# Shaping a nanobody against L-2-amino-thiazoline-4-carboxylic acid hydrolase

We started with a 125-residue nanobody set against L-2-amino-thiazoline-4-carboxylic acid hydrolase from Bacillota. Every structure and every change in binding here came from computation, not from experiment.

Target sequence: MGNTKDDKHLRDVHIMAERLAILYYRMVKNIIAEVGEERAEELVKKIIWEYGTDCGLNARKHVESLGEEAKLENFHLGNDLPSVGWTLEDDRILYCPFADTWKKLDFEKWGRLYCFVDQAKYEGYNPDLRCFHDKNVLDGDDYCIIRVEEPNENES

Starting nanobody: QVQLVESGGGLVQTGGSLRLSCAASGRISKKMIIGWFRQAPGKEREFVSSIVWSSGSTFYANSVKGRFTISRDNAKNTVYLQMNSLKAEDTAVYYCAAMGLLMGNSAIPSAYHYWGQGTQVTVSS

Modelled complex:
Amino acid sequence: MGNTKDDKHLRDVHIMAERLAILYYRMVKNIIAEVGEERAEELVKKIIWEYGTDCGLNARKHVESLGEEAKLENFHLGNDLPSVGWTLEDDRILYCPFADTWKKLDFEKWGRLYCFVDQAKYEGYNPDLRCFHDKNVLDGDDYCIIRVEEPNENES
Amino acid sequence: QVQLVESGGGLVQTGGSLRLSCAASGRISKKMIIGWFRQAPGKEREFVSSIVWSSGSTFYANSVKGRFTISRDNAKNTVYLQMNSLKAEDTAVYYCAAMGLLMGNSAIPSAYHYWGQGTQVTVSS
Repeated sequence: MGNTKDDKHLRDVHIMAERLAILYYRMVKNIIAEVGEERAEELVKKIIWEYGTDCGLNARKHVESLGEEAKLENFHLGNDLPSVGWTLEDDRILYCPFADTWKKLDFEKWGRLYCFVDQAKYEGYNPDLRCFHDKNVLDGDDYCIIRVEEPNENES
Repeated sequence: QVQLVESGGGLVQTGGSLRLSCAASGRISKKMIIGWFRQAPGKEREFVSSIVWSSGSTFYANSVKGRFTISRDNAKNTVYLQMNSLKAEDTAVYYCAAMGLLMGNSAIPSAYHYWGQGTQVTVSS
């Protein structure tokens, strides 16, 4: 039942995502201005990794509080962000409000660094998991594809 | 795209049983979760039960544990909700929904991208 209530949630998520993306943009620009691009890249990667790790640890905590193991199949129990603001078709992410905002700001290169939040999040949730962006709209692809590998999957 | 169609709702007396079905057409990814939600008049849609399509692992809201059982039939592309020991408070429209395994919180309706039209369950004393 995607109705008027879902439409309001969509607008709210988009507004919040846009504001967060603009905040990221301004923070990174000021870091670049203070320490130069090379050092800024190192700092931004560190910041995003620590932030993503916090998100992953939170998800792990929620799963474990339910008496479940932090396996990939249980990630959905971890109280991560709902996807209502993203447009999905099967395993493809056709619209990302963060990426949309950064494209409008000509900030794709630095916006792409934020996407490492996903790697950090899944590794924070379970250190044996590995996350990959097989496609990313900030790399020039038409959509994003995120793949997560479990320790016991020898064939993907 | 996945389309979901619920069936099996109806009128039943307190203490009775019903079996709901959720037939899926289109592509069900092995990385999907199928959930049941319900909505009583004037109330928010609430989580009932979910199943991981690939493994068959199941999860239940506390209010239905021991009374409801979720299951799947891979060959029929169908998920079932067996509802036993029904109570008046189980009266609601029941919805089947699907989400990706990597997505947010399976207890939250906004994490689900595909929804059925719903089937009415009415429990009378």

Residues are numbered sequentially along each chain, without an antibody numbering scheme. Mutations always refer to the nanobody.

The starting design leaned mostly on CDR3. Its L101 lay against target E73, while L102 nestled among target L72, Y122 and V148 and made a backbone hydrogen bond to Y122. Nanobody M103 and H113 both rested on target S83 and L88, with H113 also hydrogen bonding to S83. Nanobody N105 and S106 bonded to target N79 and H76, respectively.

From CDR1, I33 also met target H76. From CDR2, S55 and S57 hydrogen bonded to target E73, and F59 covered target L77. We will call the best sequence at any moment the working design; each new design was built on it and compared with it.

## 1. S110F

With S110F, predicted binding was essentially unchanged. The CDR3 serine had only grazed target P82 and V84, whereas the phenylalanine lay against target H9 and V84. There was evidently room for a ring, but the added contact brought no clear benefit, and the serine stayed.

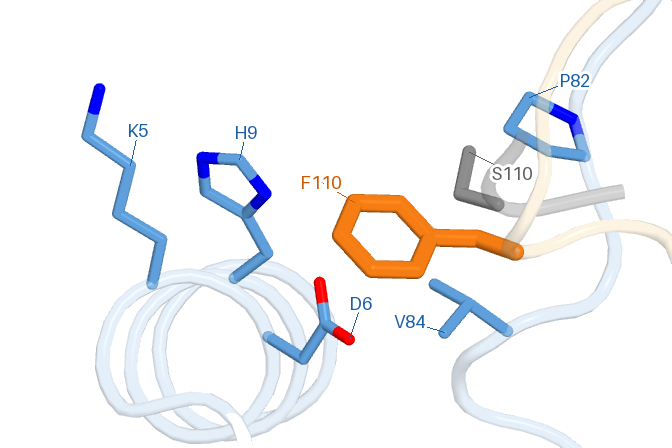
S110F beside target H9, P82 and V84, with the old side chain in gray, the new one in orange and target residues in blue. The close-ups each come from a single predicted structure, whose polar contacts are dashed; the description keeps to bonds found in a majority of the models.

## 2. I33V/M103L

I33V/M103L was expected to enhance affinity. The smaller valine kept the contact with target H76, and nanobody V52 now reached that histidine too. At position 103, leucine held on to target S83 but, in this model, lost methionine's contact with target L88.

Trimming position 33 may have let the nanobody settle more closely around the histidine, though this design could not separate the two mutations. Both went into the working design.

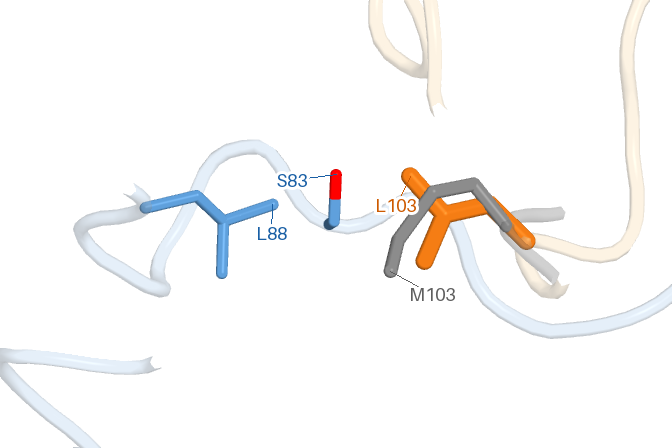
M103L with target S83 and L88.

## 3. L103H/G104F

Predicted binding was much weaker for L103H/G104F, and the nanobody could no longer be placed reliably on the target. Before, L103 had rested on target S83, and G104 had skimmed target F75, H76, G78 and D80.

Histidine brought polarity to a position that had been hydrophobic, and phenylalanine put a large ring where there had been no side chain. Either could have disrupted the loop's fit. We kept neither.

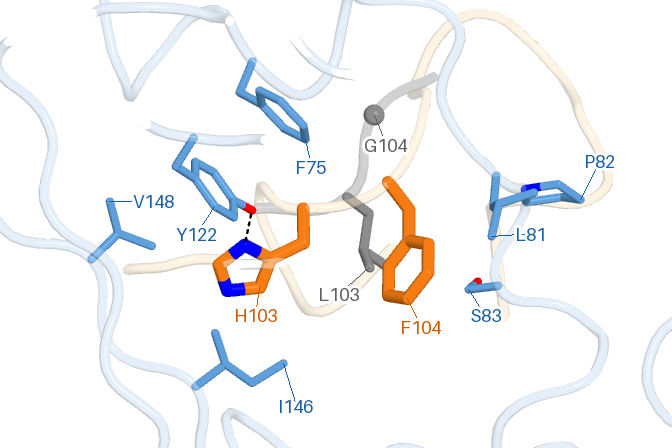
L103H/G104F among target F75, L81, P82, S83 and Y122.

## 4. A107L

The A107L design was expected to be a stronger binder. Alanine had made no consistent contact, while leucine reached just far enough to brush target H62, L66 and L77.

These contacts were light, but two neighboring leucines offer a natural home for a hydrophobic side chain, and covering the edge of that patch plausibly explained the gain. L107 was carried forward.

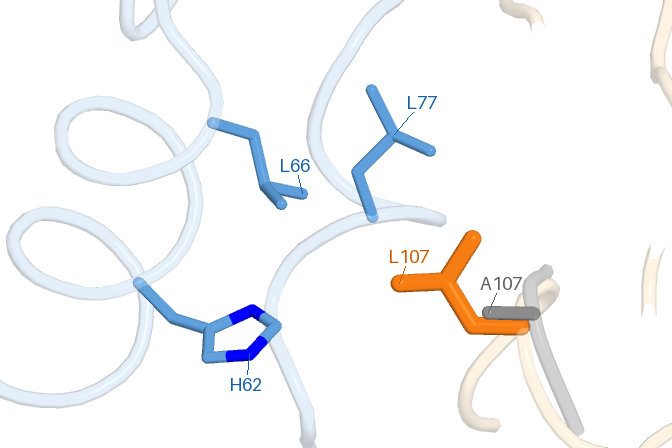
A107L near target H62, L66 and L77.

## 5. L103M

Restoring methionine with L103M left predicted binding about the same. In the working design, L103 now touched both target S83 and L88, and methionine did likewise.

The site seemed to accept either of these similarly sized hydrophobic residues. That hints that I33V drove the gain in design 2, although the background had since changed. Leucine remained.

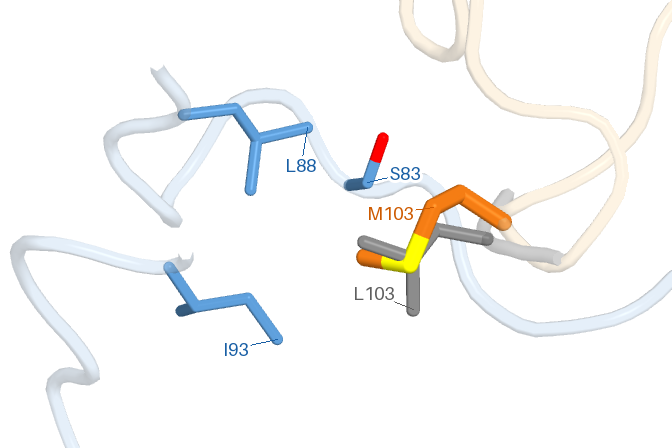
L103M with target S83, L88 and I93.

## 6. G104N/H113Y

G104N/H113Y had no clear effect on predicted affinity. Where glycine had made only glancing contact, asparagine hydrogen bonded to the backbone of target F75, N79 and D80 and lay against F75, G78 and D80. Tyrosine at 113 kept target L88, but gave up histidine's contact with S83 and its bonds to the backbone of target S83 and W86.

Elsewhere, nanobody N105 lost its bond to target N79 and picked up G78, L107 settled onto target L66, and S110 left target V84. Gains and losses may have cancelled, and the working design stood.

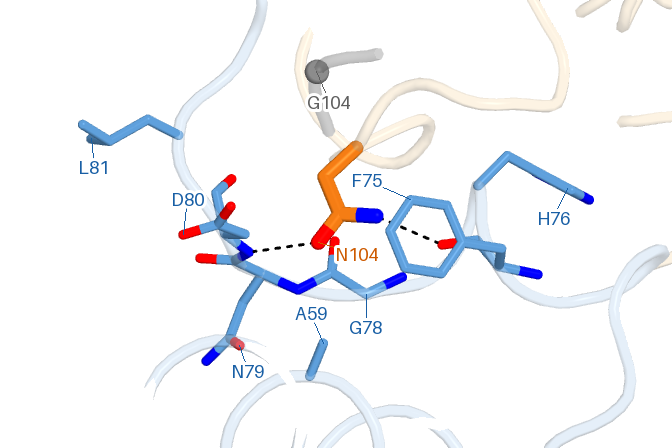
G104N alongside target F75, H76, G78, N79 and D80.

## 7. L102F

L102F was expected to reduce affinity. The backbone hydrogen bond to target Y122 survived, but the snug side-chain contacts that leucine had made with target Y122 and V148 disappeared.

Both residues are hydrophobic, so shape was the likely issue: a flat, rigid ring apparently could not fit where a branched side chain did. Leucine was retained.

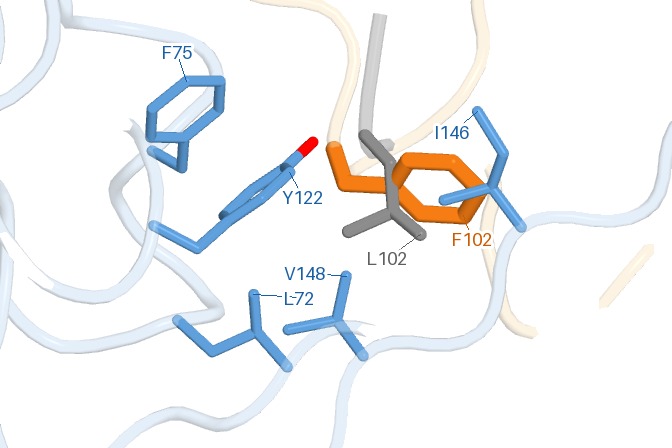
L102F amid target L72, F75, Y122, I146 and V148.

## 8. L101Y/H113D

For L101Y/H113D, predicted binding was reduced. Tyrosine preserved leucine's contacts with target E73 and H76, added L72, and made a backbone-to-backbone bond with H76. Aspartate at 113, however, lost the bonds to target S83 and W86 and was left only skimming L88.

A short, charged side chain is a poor partner for leucine, so the losses at 113 may have outweighed the gains at 101. Neither mutation was tested alone, and both were dropped.

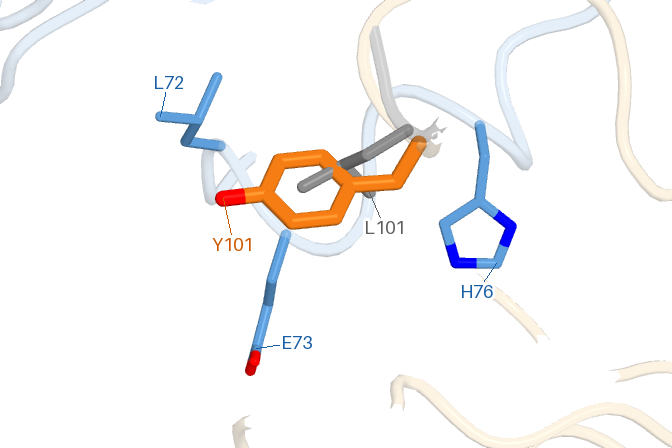
L101Y with target L72, E73 and H76.

## 9. G104L/N105Q

The G104L/N105Q design was expected to be a weaker binder. Leucine at 104 pressed against target F75, G78 and D80. Glutamine at 105 gave up asparagine's hydrogen bond and contact with target N79, moving onto D80 and bonding to its backbone. The main chain at 105 also bonded to that of target H76 and G78.

The new contacts did not explain the decline. Perhaps leucine sat poorly against the polar backbone groups that asparagine had bonded to in design 6. The pair was set aside.

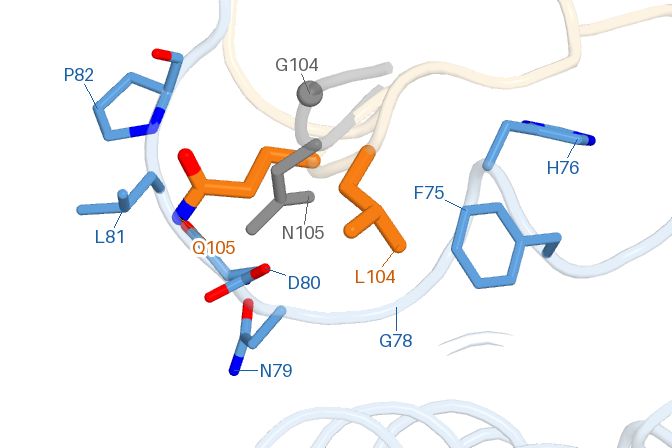
G104L/N105Q along target F75, H76, G78, N79 and D80.

## 10. F59W/S106K

F59W/S106K was expected to reduce affinity sharply, and no trustworthy binding arrangement emerged. In the working design, F59 covered target L66, E68 and L77, while S106 gripped target H76 through hydrogen bonds to both its backbone and its side chain.

A long, charged lysine would struggle to reproduce that short-range network, and tryptophan may have been too large for its patch. We could not tell which mattered more, and neither was kept.

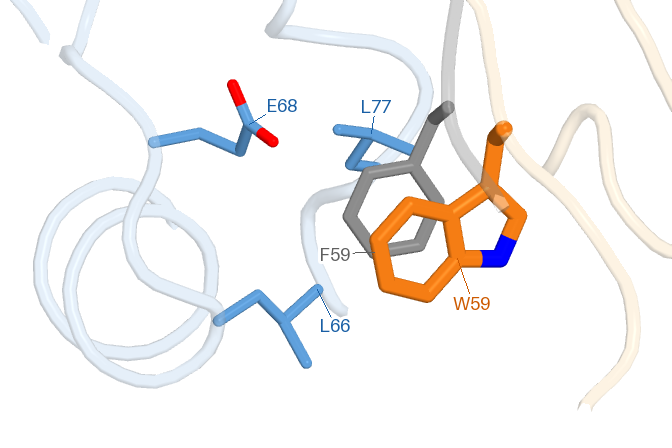
F59W near target L66, E68 and L77.

## 11. R27A

Predicted binding was practically unchanged by R27A. This CDR1 arginine had only fleetingly met target D90, and alanine made no lasting contact. Despite the opposite charges, the pairing seemed to contribute little, as is common at a solvent-exposed rim. The working design kept its arginine.

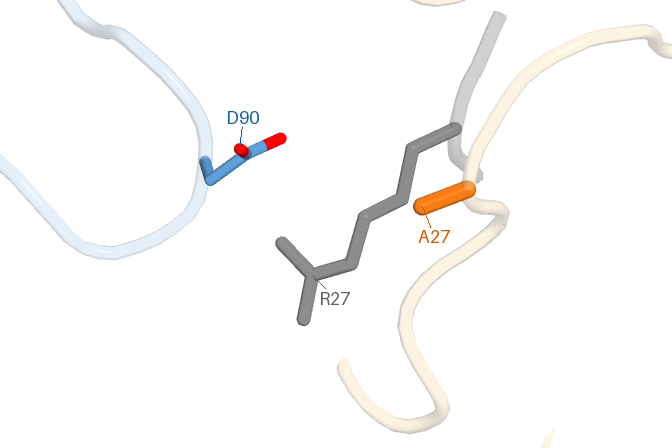
R27A near target D90.

## 12. V33G/L101D

With V33G/L101D, predicted binding was far weaker, and the model gave no dependable placement. Nanobody V33 and L101 had both rested on target H76, with L101 also against target E73.

Glycine removed one hydrophobic side chain, and aspartate replaced the other with a negative charge near a glutamate. Loss of cover for the histidine and charge repulsion were both plausible causes. These mutations were discarded.

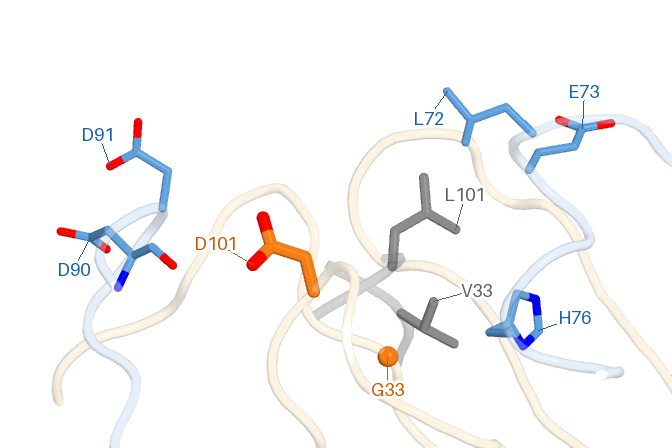
V33G/L101D with target L72, E73, H76, D90 and D91.

## 13. S110E/H113Y

S110E/H113Y left predicted affinity roughly where it was. Serine at 110 had touched target V84 and shared a backbone hydrogen bond with it; glutamate instead lay against target H9, close to the like charge of D6. Tyrosine at 113 again kept target L88 while losing the bonds to S83 and W86.

The contacts alone would have suggested a loss. Position 110 appeared forgiving, and an aromatic ring on target L88 may have been sufficient at 113. The working design did not change.

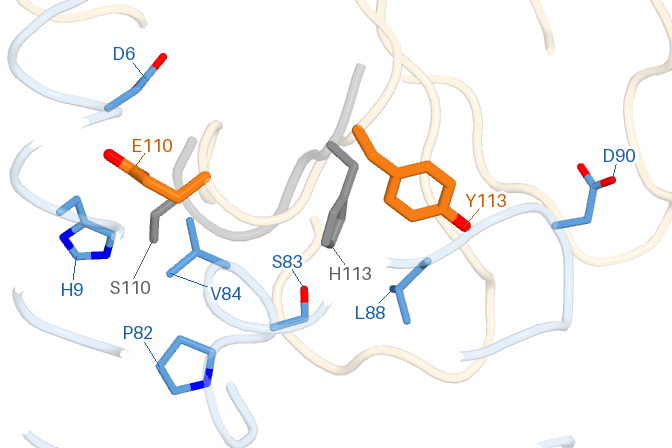
S110E/H113Y with target D6, H9, S83, V84 and L88.

## 14. N105L/Y114R

Predicted binding was improved by N105L/Y114R. Leucine at 105 lost asparagine's hydrogen bond to target N79 but spread across N79, D80 and P82, while its main chain bonded to that of target H76 and G78. At 114, tyrosine had lightly touched target L88 and E89, and arginine only grazed L88.

Design 9 had shown the same main-chain bonds, so they were no guarantee of a gain. Hydrophobic contact with the proline was a plausible contributor, as was added positive charge near an acidic stretch of the target. Both mutations joined the working design.

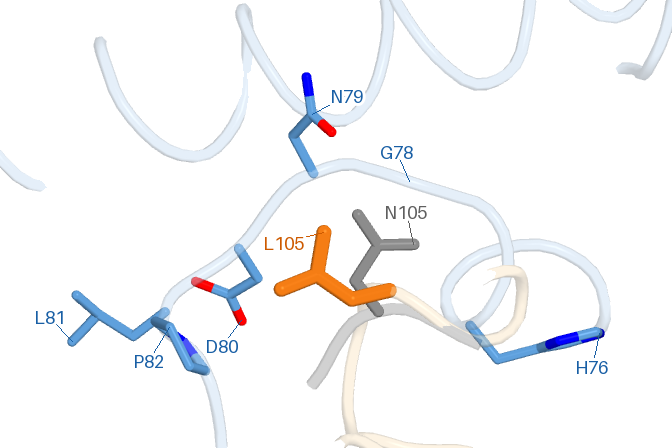
N105L beside target H76, G78, N79, D80 and P82.

## 15. S29G/S55G

S29G/S55G gave weaker predicted binding. Nanobody S29 had only brushed target D91, and glycine lost that touch. S55 had hydrogen bonded to target E73, which glycine merely approached.

Losing a hydroxyl partner for the carboxylate seemed the likelier cause, though the glycines may also have loosened the loops. Both serines stayed.

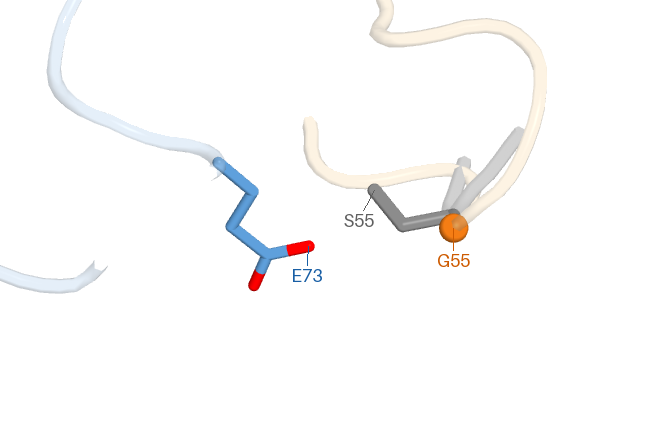
S55G next to target E73.

## What this target asks of a binder

The best sequence overall was design 14, carrying I33V/M103L/N105L/A107L/Y114R. It was expected to be a much stronger binder than the starting nanobody, and its interface was modelled with confidence.

Final nanobody: QVQLVESGGGLVQTGGSLRLSCAASGRISKKMVIGWFRQAPGKEREFVSSIVWSSGSTFYANSVKGRFTISRDNAKNTVYLQMNSLKAEDTAVYYCAAMGLLLGLSLIPSAYHRWGQGTQVTVSS

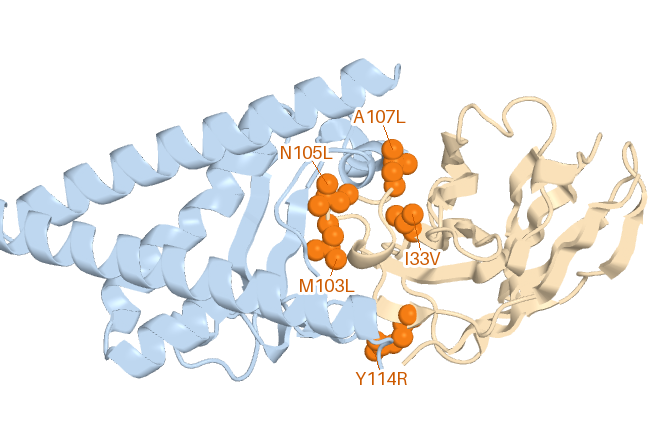
The final complex, with the target in pale blue, the nanobody in pale orange and side chains that differ from the start as orange spheres.

The predictions favored a close fit around target H76, with hydrophobic cover from nanobody V33 and L101 and hydrogen bonds from a small serine at 106. Nearby, they favored keeping nanobody S55 as a hydrogen-bond partner for target E73.

Hydrophobic side chains carried much of the rest. The favored nanobody residues were leucine at 102 against target Y122, I146 and V148; leucine or methionine at 103 on target S83 and L88; leucine at 105 across target N79, D80 and P82; and F59 and L107 at the patch around target L66. Position 113 tolerated histidine or tyrosine against target L88, while 27 and 110 appeared to matter little.

The predictions argued directly against phenylalanine at 102. With less certainty, since these mutations came in pairs, they disfavored charge at 101, 106 or 113, histidine at 103, bulky hydrophobic residues at 104, tryptophan at 59, and glycine at 33 or 55. Throughout, they favored side chains of suitable size and shape over simply adding contacts.